# Tuning a minibinder against a Roadblock/LC7 protein

A methionine sits midway along a helical stretch of the target, a Roadblock/LC7 domain-containing protein from unclassified Nitrososphaerota. With a leucine and other methionines it forms a greasy strip, bordered by charged and polar side chains.

The target sequence: MLEVPKNIEPGFFCDKSILEHGIEFIGLINKRGRMEGAIFNNDINLTGERKEMYMMELRLQSSMQSDFDSELGPVSYNVTERGKSKFVSILNFPYIVLAIMKKSKDHIAVIGKIKTALRNFQNFNQESTVQKSGQV

The starting design, a 79-residue minibinder: MNPLEQAEAIADETEAAVSGNPELKRAARFAKRSMKKFVREVSDGDEDDLDESEKRVLGQLYLKLLRKSLEAAIERMAQ

Structure prediction before any mutation:
Amino acid sequence: MLEVPKNIEPGFFCDKSILEHGIEFIGLINKRGRMEGAIFNNDINLTGERKEMYMMELRLQSSMQSDFDSELGPVSYNVTERGKSKFVSILNFPYIVLAIMKKSKDHIAVIGKIKTALRNFQNFNQESTVQKSGQV
Amino acid sequence: MNPLEQAEAIADETEAAVSGNPELKRAARFAKRSMKKFVREVSDGDEDDLDESEKRVLGQLYLKLLRKSLEAAIERMAQ
């Protein structure tokens, strides 16, 4: 059973308890390739221009992958396994959610937790926008 | 000229320079089309709204994609 988070970090879609699912870093990358918010125990090991380039490269990858959406369907996520960790990018237009976890973690299960948090946040926002329109 | 405009100019010059080779021309055009689509997505169709840092990063990515596309085409031609 999934709970609607009540203690959402400012500018984010969930609270810090998401890290308990084996996530070392989770952040939101907007359309401009900027990190709008992040929660982590260990920050991504990139700074300055290197970090900007990496985030924009993730955006470019998504853009190029979408060229085949009509034939193959939209991309849900990408998983990149590196030396010590897995980097997961979840495509949730207009954002990319970047999550970093240890190689030993089940990324399918972790992605499921993240997608649930995204859905709960979206449902919460819908309730906020449907305010008072149901008056008798 | 800002870095994104410089990259666009280099890509145009590169396509013209390789226009006599179908494989290289196709690679240059692929990079140009991919980046034009991407820049339009990032800027919501208005490149003047991009700041200098964004133009620098986009310019660097443009040139990287152009180079790698051409390198891939050269590799295919060598087979």

That methionine is the target's M56, and the binder faces it and its neighbours with helix 2, helix 3 and the loop between them. Each step mutates the baseline, meaning the best design so far. All structures and outcomes here come from computation, not from measurement.

1. What happens with L50Y+Q60W, in the binder's loop and helix 3? The pair brings a large predicted loss and is dropped. In the baseline, L50 grazes target R32, while Q60 hydrogen-bonds to target E49 and rests on M53. The mutant cannot be placed reliably on the target, so its contacts offer no explanation, and this step cannot separate the two mutations.

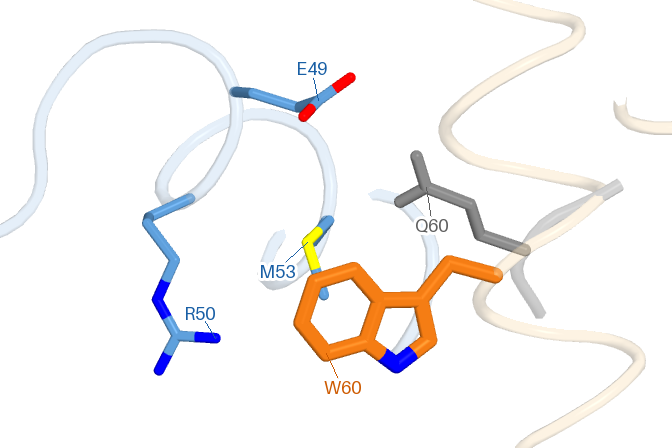
Q60W beside target E49, R50 and M53, with the old side chain in gray, the new one in orange and target residues in blue. Only one of the repeated predictions is pictured each time, with dashes for its possible hydrogen bonds; the discussion ignores those that don't recur across predictions.

2. How does S34N+Q60K fare? It is predicted to bind better and becomes the baseline. On helix 2, S34 has no lasting partner, whereas N34 lies against target M64. K60 keeps the contact with target M53 and replaces the hydrogen bond to E49 with packing and a salt bridge. Lysine's greasy stem and charged tip seem suited to that pair, though either mutation could supply the gain.

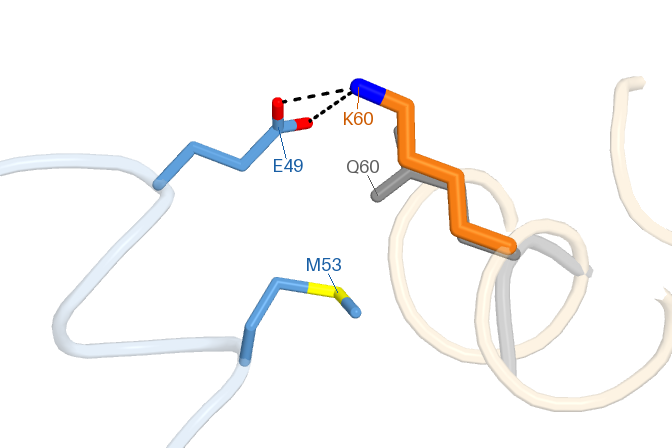
Q60K with target E49 and M53.

3. What does V57A do on helix 3? Predicted binding falls sharply, so valine stays. V57 nestles among target E52, M53 and M56, while alanine only skims the methionines. Removing the branches probably leaves a gap over the greasy strip.

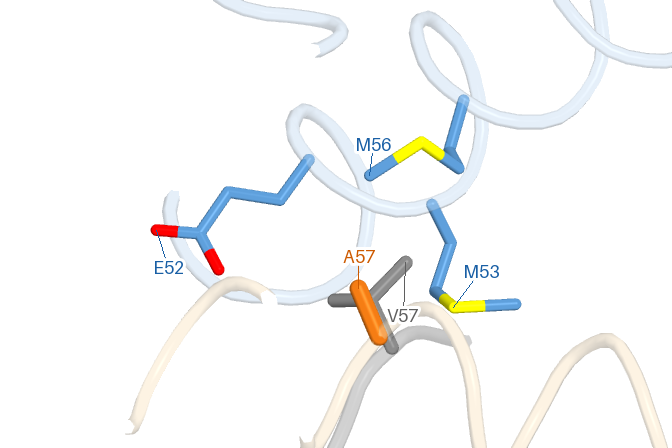
V57A with target E52, M53 and M56.

4. And F38L, on helix 2? This is a predicted gain, and it is carried forward. Phenylalanine spreads across target M56, R59, L60 and S63, while leucine in this model concentrates on R59 and L60. The smaller, branched side chain may let the helices settle together more comfortably.

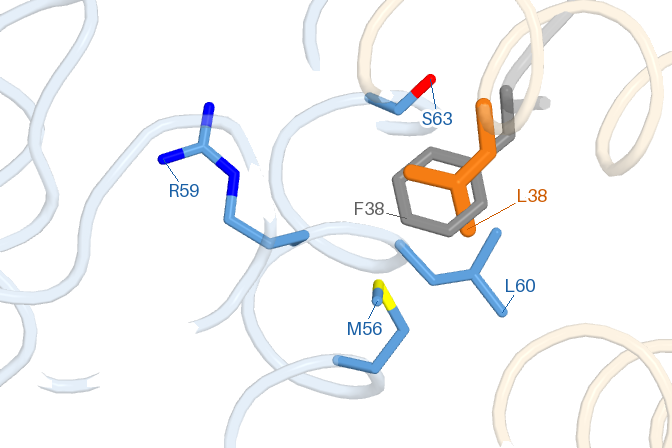
F38L with target M56, R59, L60 and S63.

5. What comes of L61Q on helix 3? The design is predicted to bind worse, and leucine is kept. L61 lies against target M56, E57 and L60, whereas glutamine meets M53 and L60. An amide is costly to pull out of water, which likely makes it a poor match for this largely nonpolar patch.

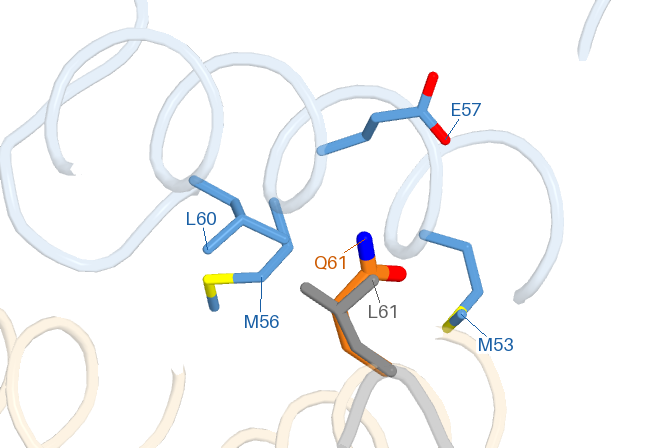
L61Q with target M53, M56, E57 and L60.

6. How about S53Q, early in helix 3? The prediction hardly moves, and the baseline stands. Both side chains hydrogen-bond to target E52, and glutamine also leans on it. The added contact may be offset by the cost of holding a longer side chain still.

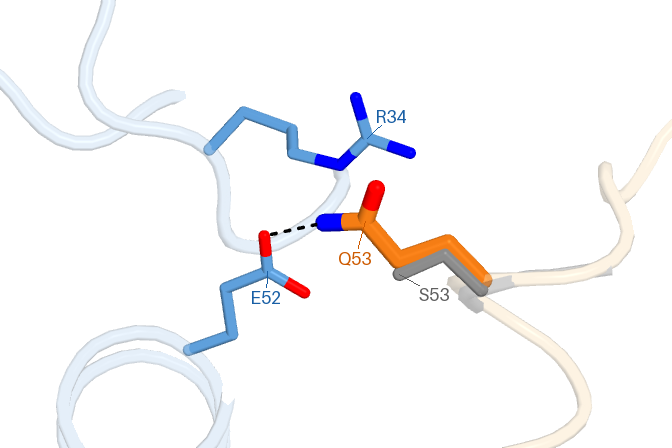
S53Q with target R34 and E52.

7. Where does L38M lead? It leads to a large predicted loss, so L38 remains. Methionine keeps leucine's contacts with target R59 and L60 and also reaches M56, so lost contacts are not the explanation. Leucine's compact shape may simply fit better than a long, flexible chain.

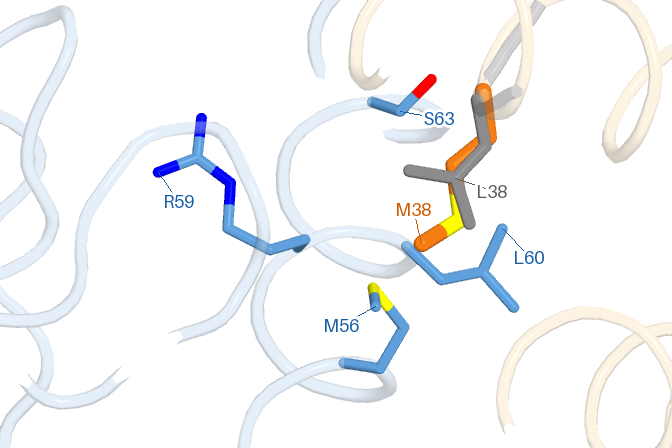
L38M with target M56, R59, L60 and S63.

8. What is the effect of D51A+L58W? The pair is predicted to bind far worse and is discarded. In the loop, alanine gives up D51's salt bridge to target R34. On helix 3, tryptophan sits on target M56 as leucine does. Elsewhere, binder E41 gains a salt bridge to target R59 and binder L61 reaches M53, while binder S53 and K60 let go of target E52 and M53, respectively. The missing charge, the added bulk or both could be responsible.

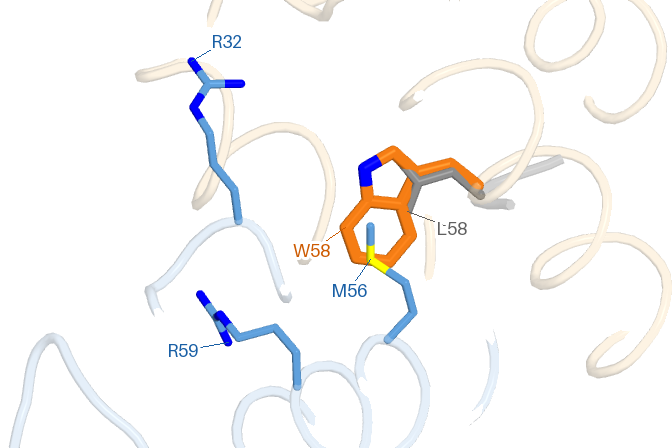
L58W with target R32, M56 and R59.

9. How does L38W+D49E compare with the baseline? It shows a steep predicted loss, and neither mutation is kept. Tryptophan retains target L60 but loses R59, while loop position 49 keeps its backbone hydrogen bond to target R32. An oversized ring at 38 would fit leucine's advantage over phenylalanine, but D49E is not tested alone.

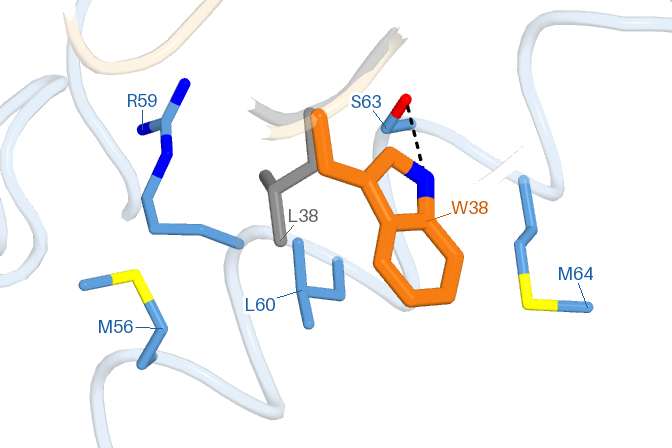
L38W with target M56, R59, L60, S63 and M64.

10. What follows from L65H, further along helix 3? Predicted binding improves, and H65 joins the baseline. Leucine only brushes target L60, whereas histidine settles against L60 and M64. Binder L61 also picks up target M53. The flat ring may cover this end of the strip better while leaving a polar edge for water.

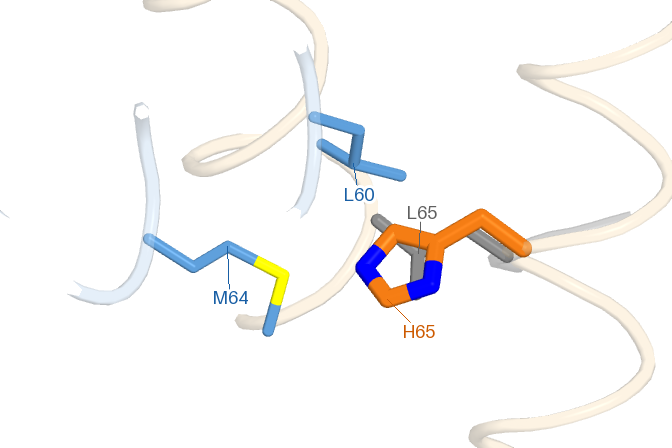
L65H with target L60 and M64.

11. What about L50M+E54D? The result is a predicted loss, leaving the baseline as it is. On helix 3, E54 forms salt bridges with target R32 and R34 and lies along R34. Aspartate keeps only the R34 bridge, plausibly because it is a carbon shorter. In the loop, M50 loses leucine's faint touch on R32, so the blame may be shared.

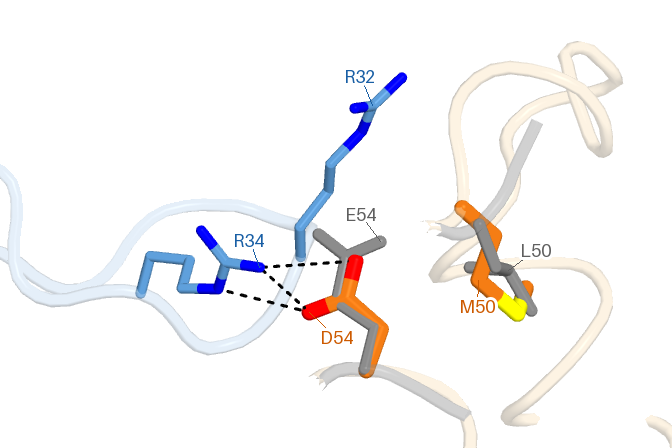
E54D and L50M with target R32 and R34.

12. How does the design respond to D49M+K64T? Predicted binding is about level, and the pair is not adopted. Position 49 still hydrogen-bonds to target R32 through the backbone, which needs no particular side chain. On helix 3, threonine loses K64's salt bridge to target E57. That bridge seems dispensable, unless D49M compensates for it.

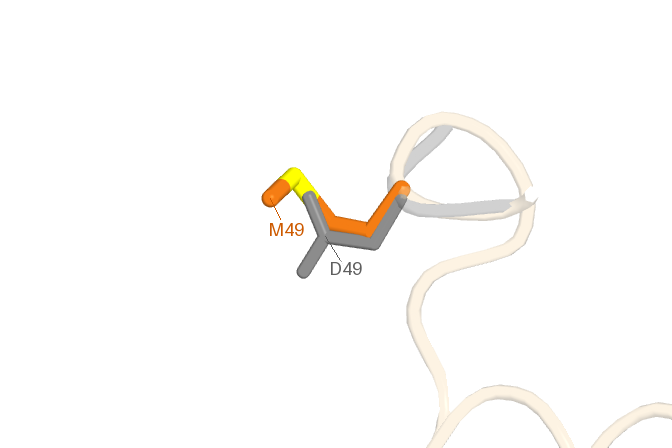
D49M, with no target residue near enough to draw.

13. What does R33H+L61Q bring? It is predicted to bind worse and is set aside. On helix 2, R33's salt bridge to target D67 becomes a hydrogen bond. Q61 touches target M53 and M56 and hydrogen-bonds to the M53 backbone, but leaves E57 and L60. Binder S53 also loses its bond to target E52. This echoes step 5, although R33H may contribute.

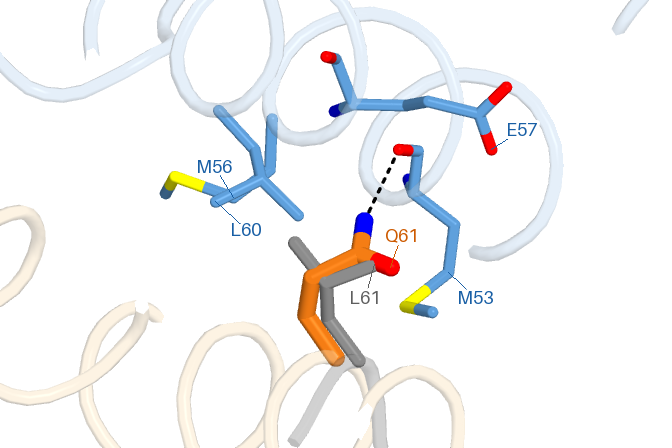
L61Q alongside target M53, M56, E57 and L60.

14. And L61F? A large predicted loss follows, so leucine stays. Phenylalanine meets the same target residues, M53, M56, E57 and L60, but binder S53 loses target E52 and binder H65 loses target M64. With contacts slipping on both sides of it, the ring may be nudging helix 3 out of place.

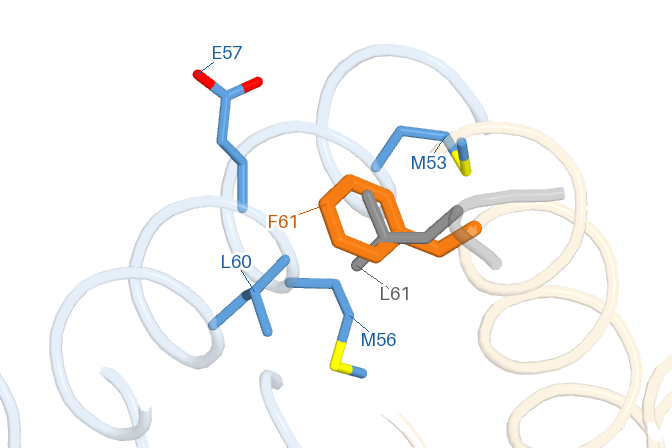
L61F with target M53, M56, E57 and L60.

15. What does L50Y do on its own? It is predicted to bind much worse and is rejected. Leucine and tyrosine both merely graze target R32, so the contacts do not explain the drop; perhaps leucine helps shape the loop. L50Y could thus account for step 1, though that does not clear Q60W.

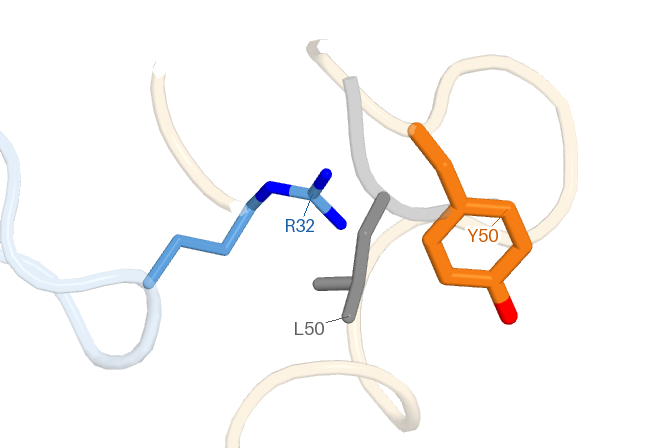
L50Y with target R32.

16. How does K37Y play out on helix 2? The predicted loss is large, and lysine is retained. K37 hydrogen-bonds to target S66 and the backbone of S63, and forms a salt bridge with D67. Tyrosine only skims S63 and D67, and binder E41 trades its bond to S63 for contact with target K31. A neutral ring apparently cannot replace lysine's charged tip in this polar cluster.

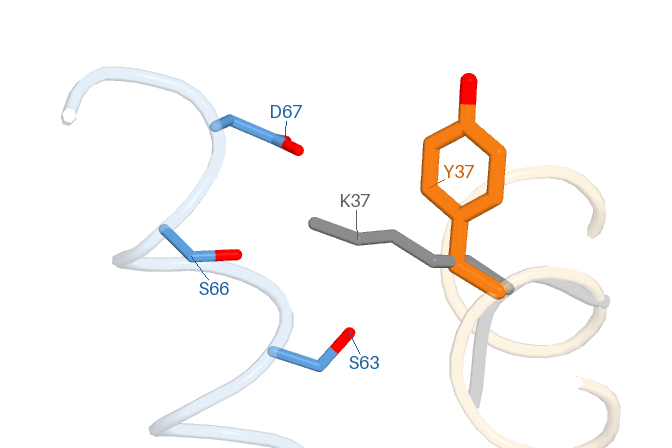
K37Y with target S63, S66 and D67.

17. What happens with V42T, late in helix 2? The prediction is essentially unchanged, so V42 stays. Threonine rests on target R32 as valine does and adds a backbone hydrogen bond to it. The side chains are similarly shaped, which may matter more here than polarity.

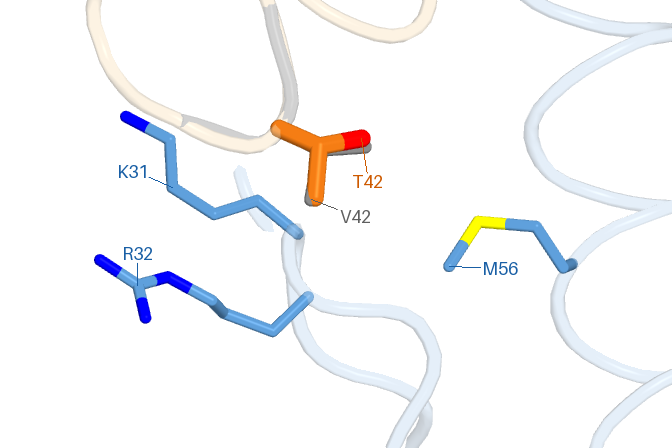
V42T with target K31, R32 and M56.

18. Where does E41L take the design? Predicted binding drops heavily, and glutamate is kept. On helix 2, E41 hydrogen-bonds to target S63, whereas leucine lies against target K31 and F93. The new packing seems a poor exchange for that bond and for a negative charge near target K31 and R59.

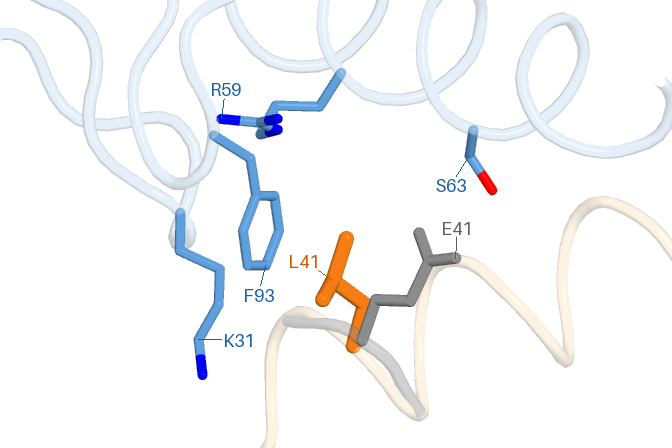
E41L with target K31, R59, S63 and F93.

The best design carries S34N+F38L+Q60K+L65H. It is predicted to bind far better than the start, and its interface is modelled with confidence.

The final sequence: MNPLEQAEAIADETEAAVSGNPELKRAARFAKRNMKKLVREVSDGDEDDLDESEKRVLGKLYLKHLRKSLEAAIERMAQ

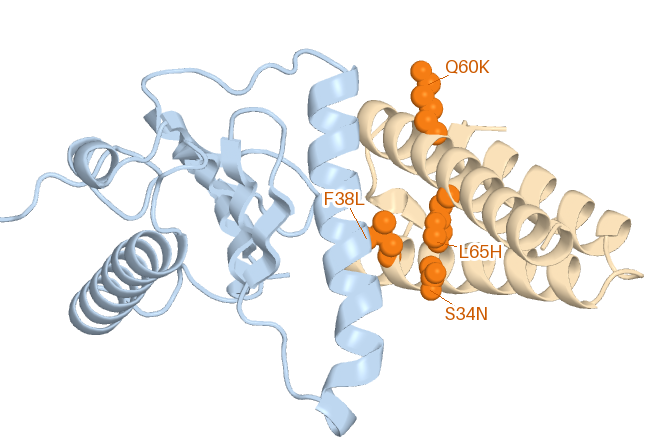
The final complex, with the target in pale blue, the binder in pale orange and the side chains that differ from the start as orange spheres.

What does this target want from a binder? Over its strip of M53, M56, L60 and M64, the predictions favor medium-sized, branched hydrophobic side chains: binder L38, V57 and L61, with L58 alongside. They prefer histidine to leucine at binder position 65, and favor N34 and K60 as a pair.

Around the strip, the predictions favor matching polar partners. Binder K37 serves target S63, S66 and D67, and binder E41 bonds to S63. Binder D51 and E54 face the target's R32 and R34 loop with complementary charge, though the evidence for them comes only from paired mutations. Binder positions 42, 49, 53 and 64 look more tolerant.

The predictions argue against shrinking binder V57, putting methionine or an aromatic ring at 38, making 61 polar or aromatic, placing tyrosine at 50, and swapping the charges at 37 or 41 for greasy side chains. On this surface, they reward a side chain's fit more than its reach.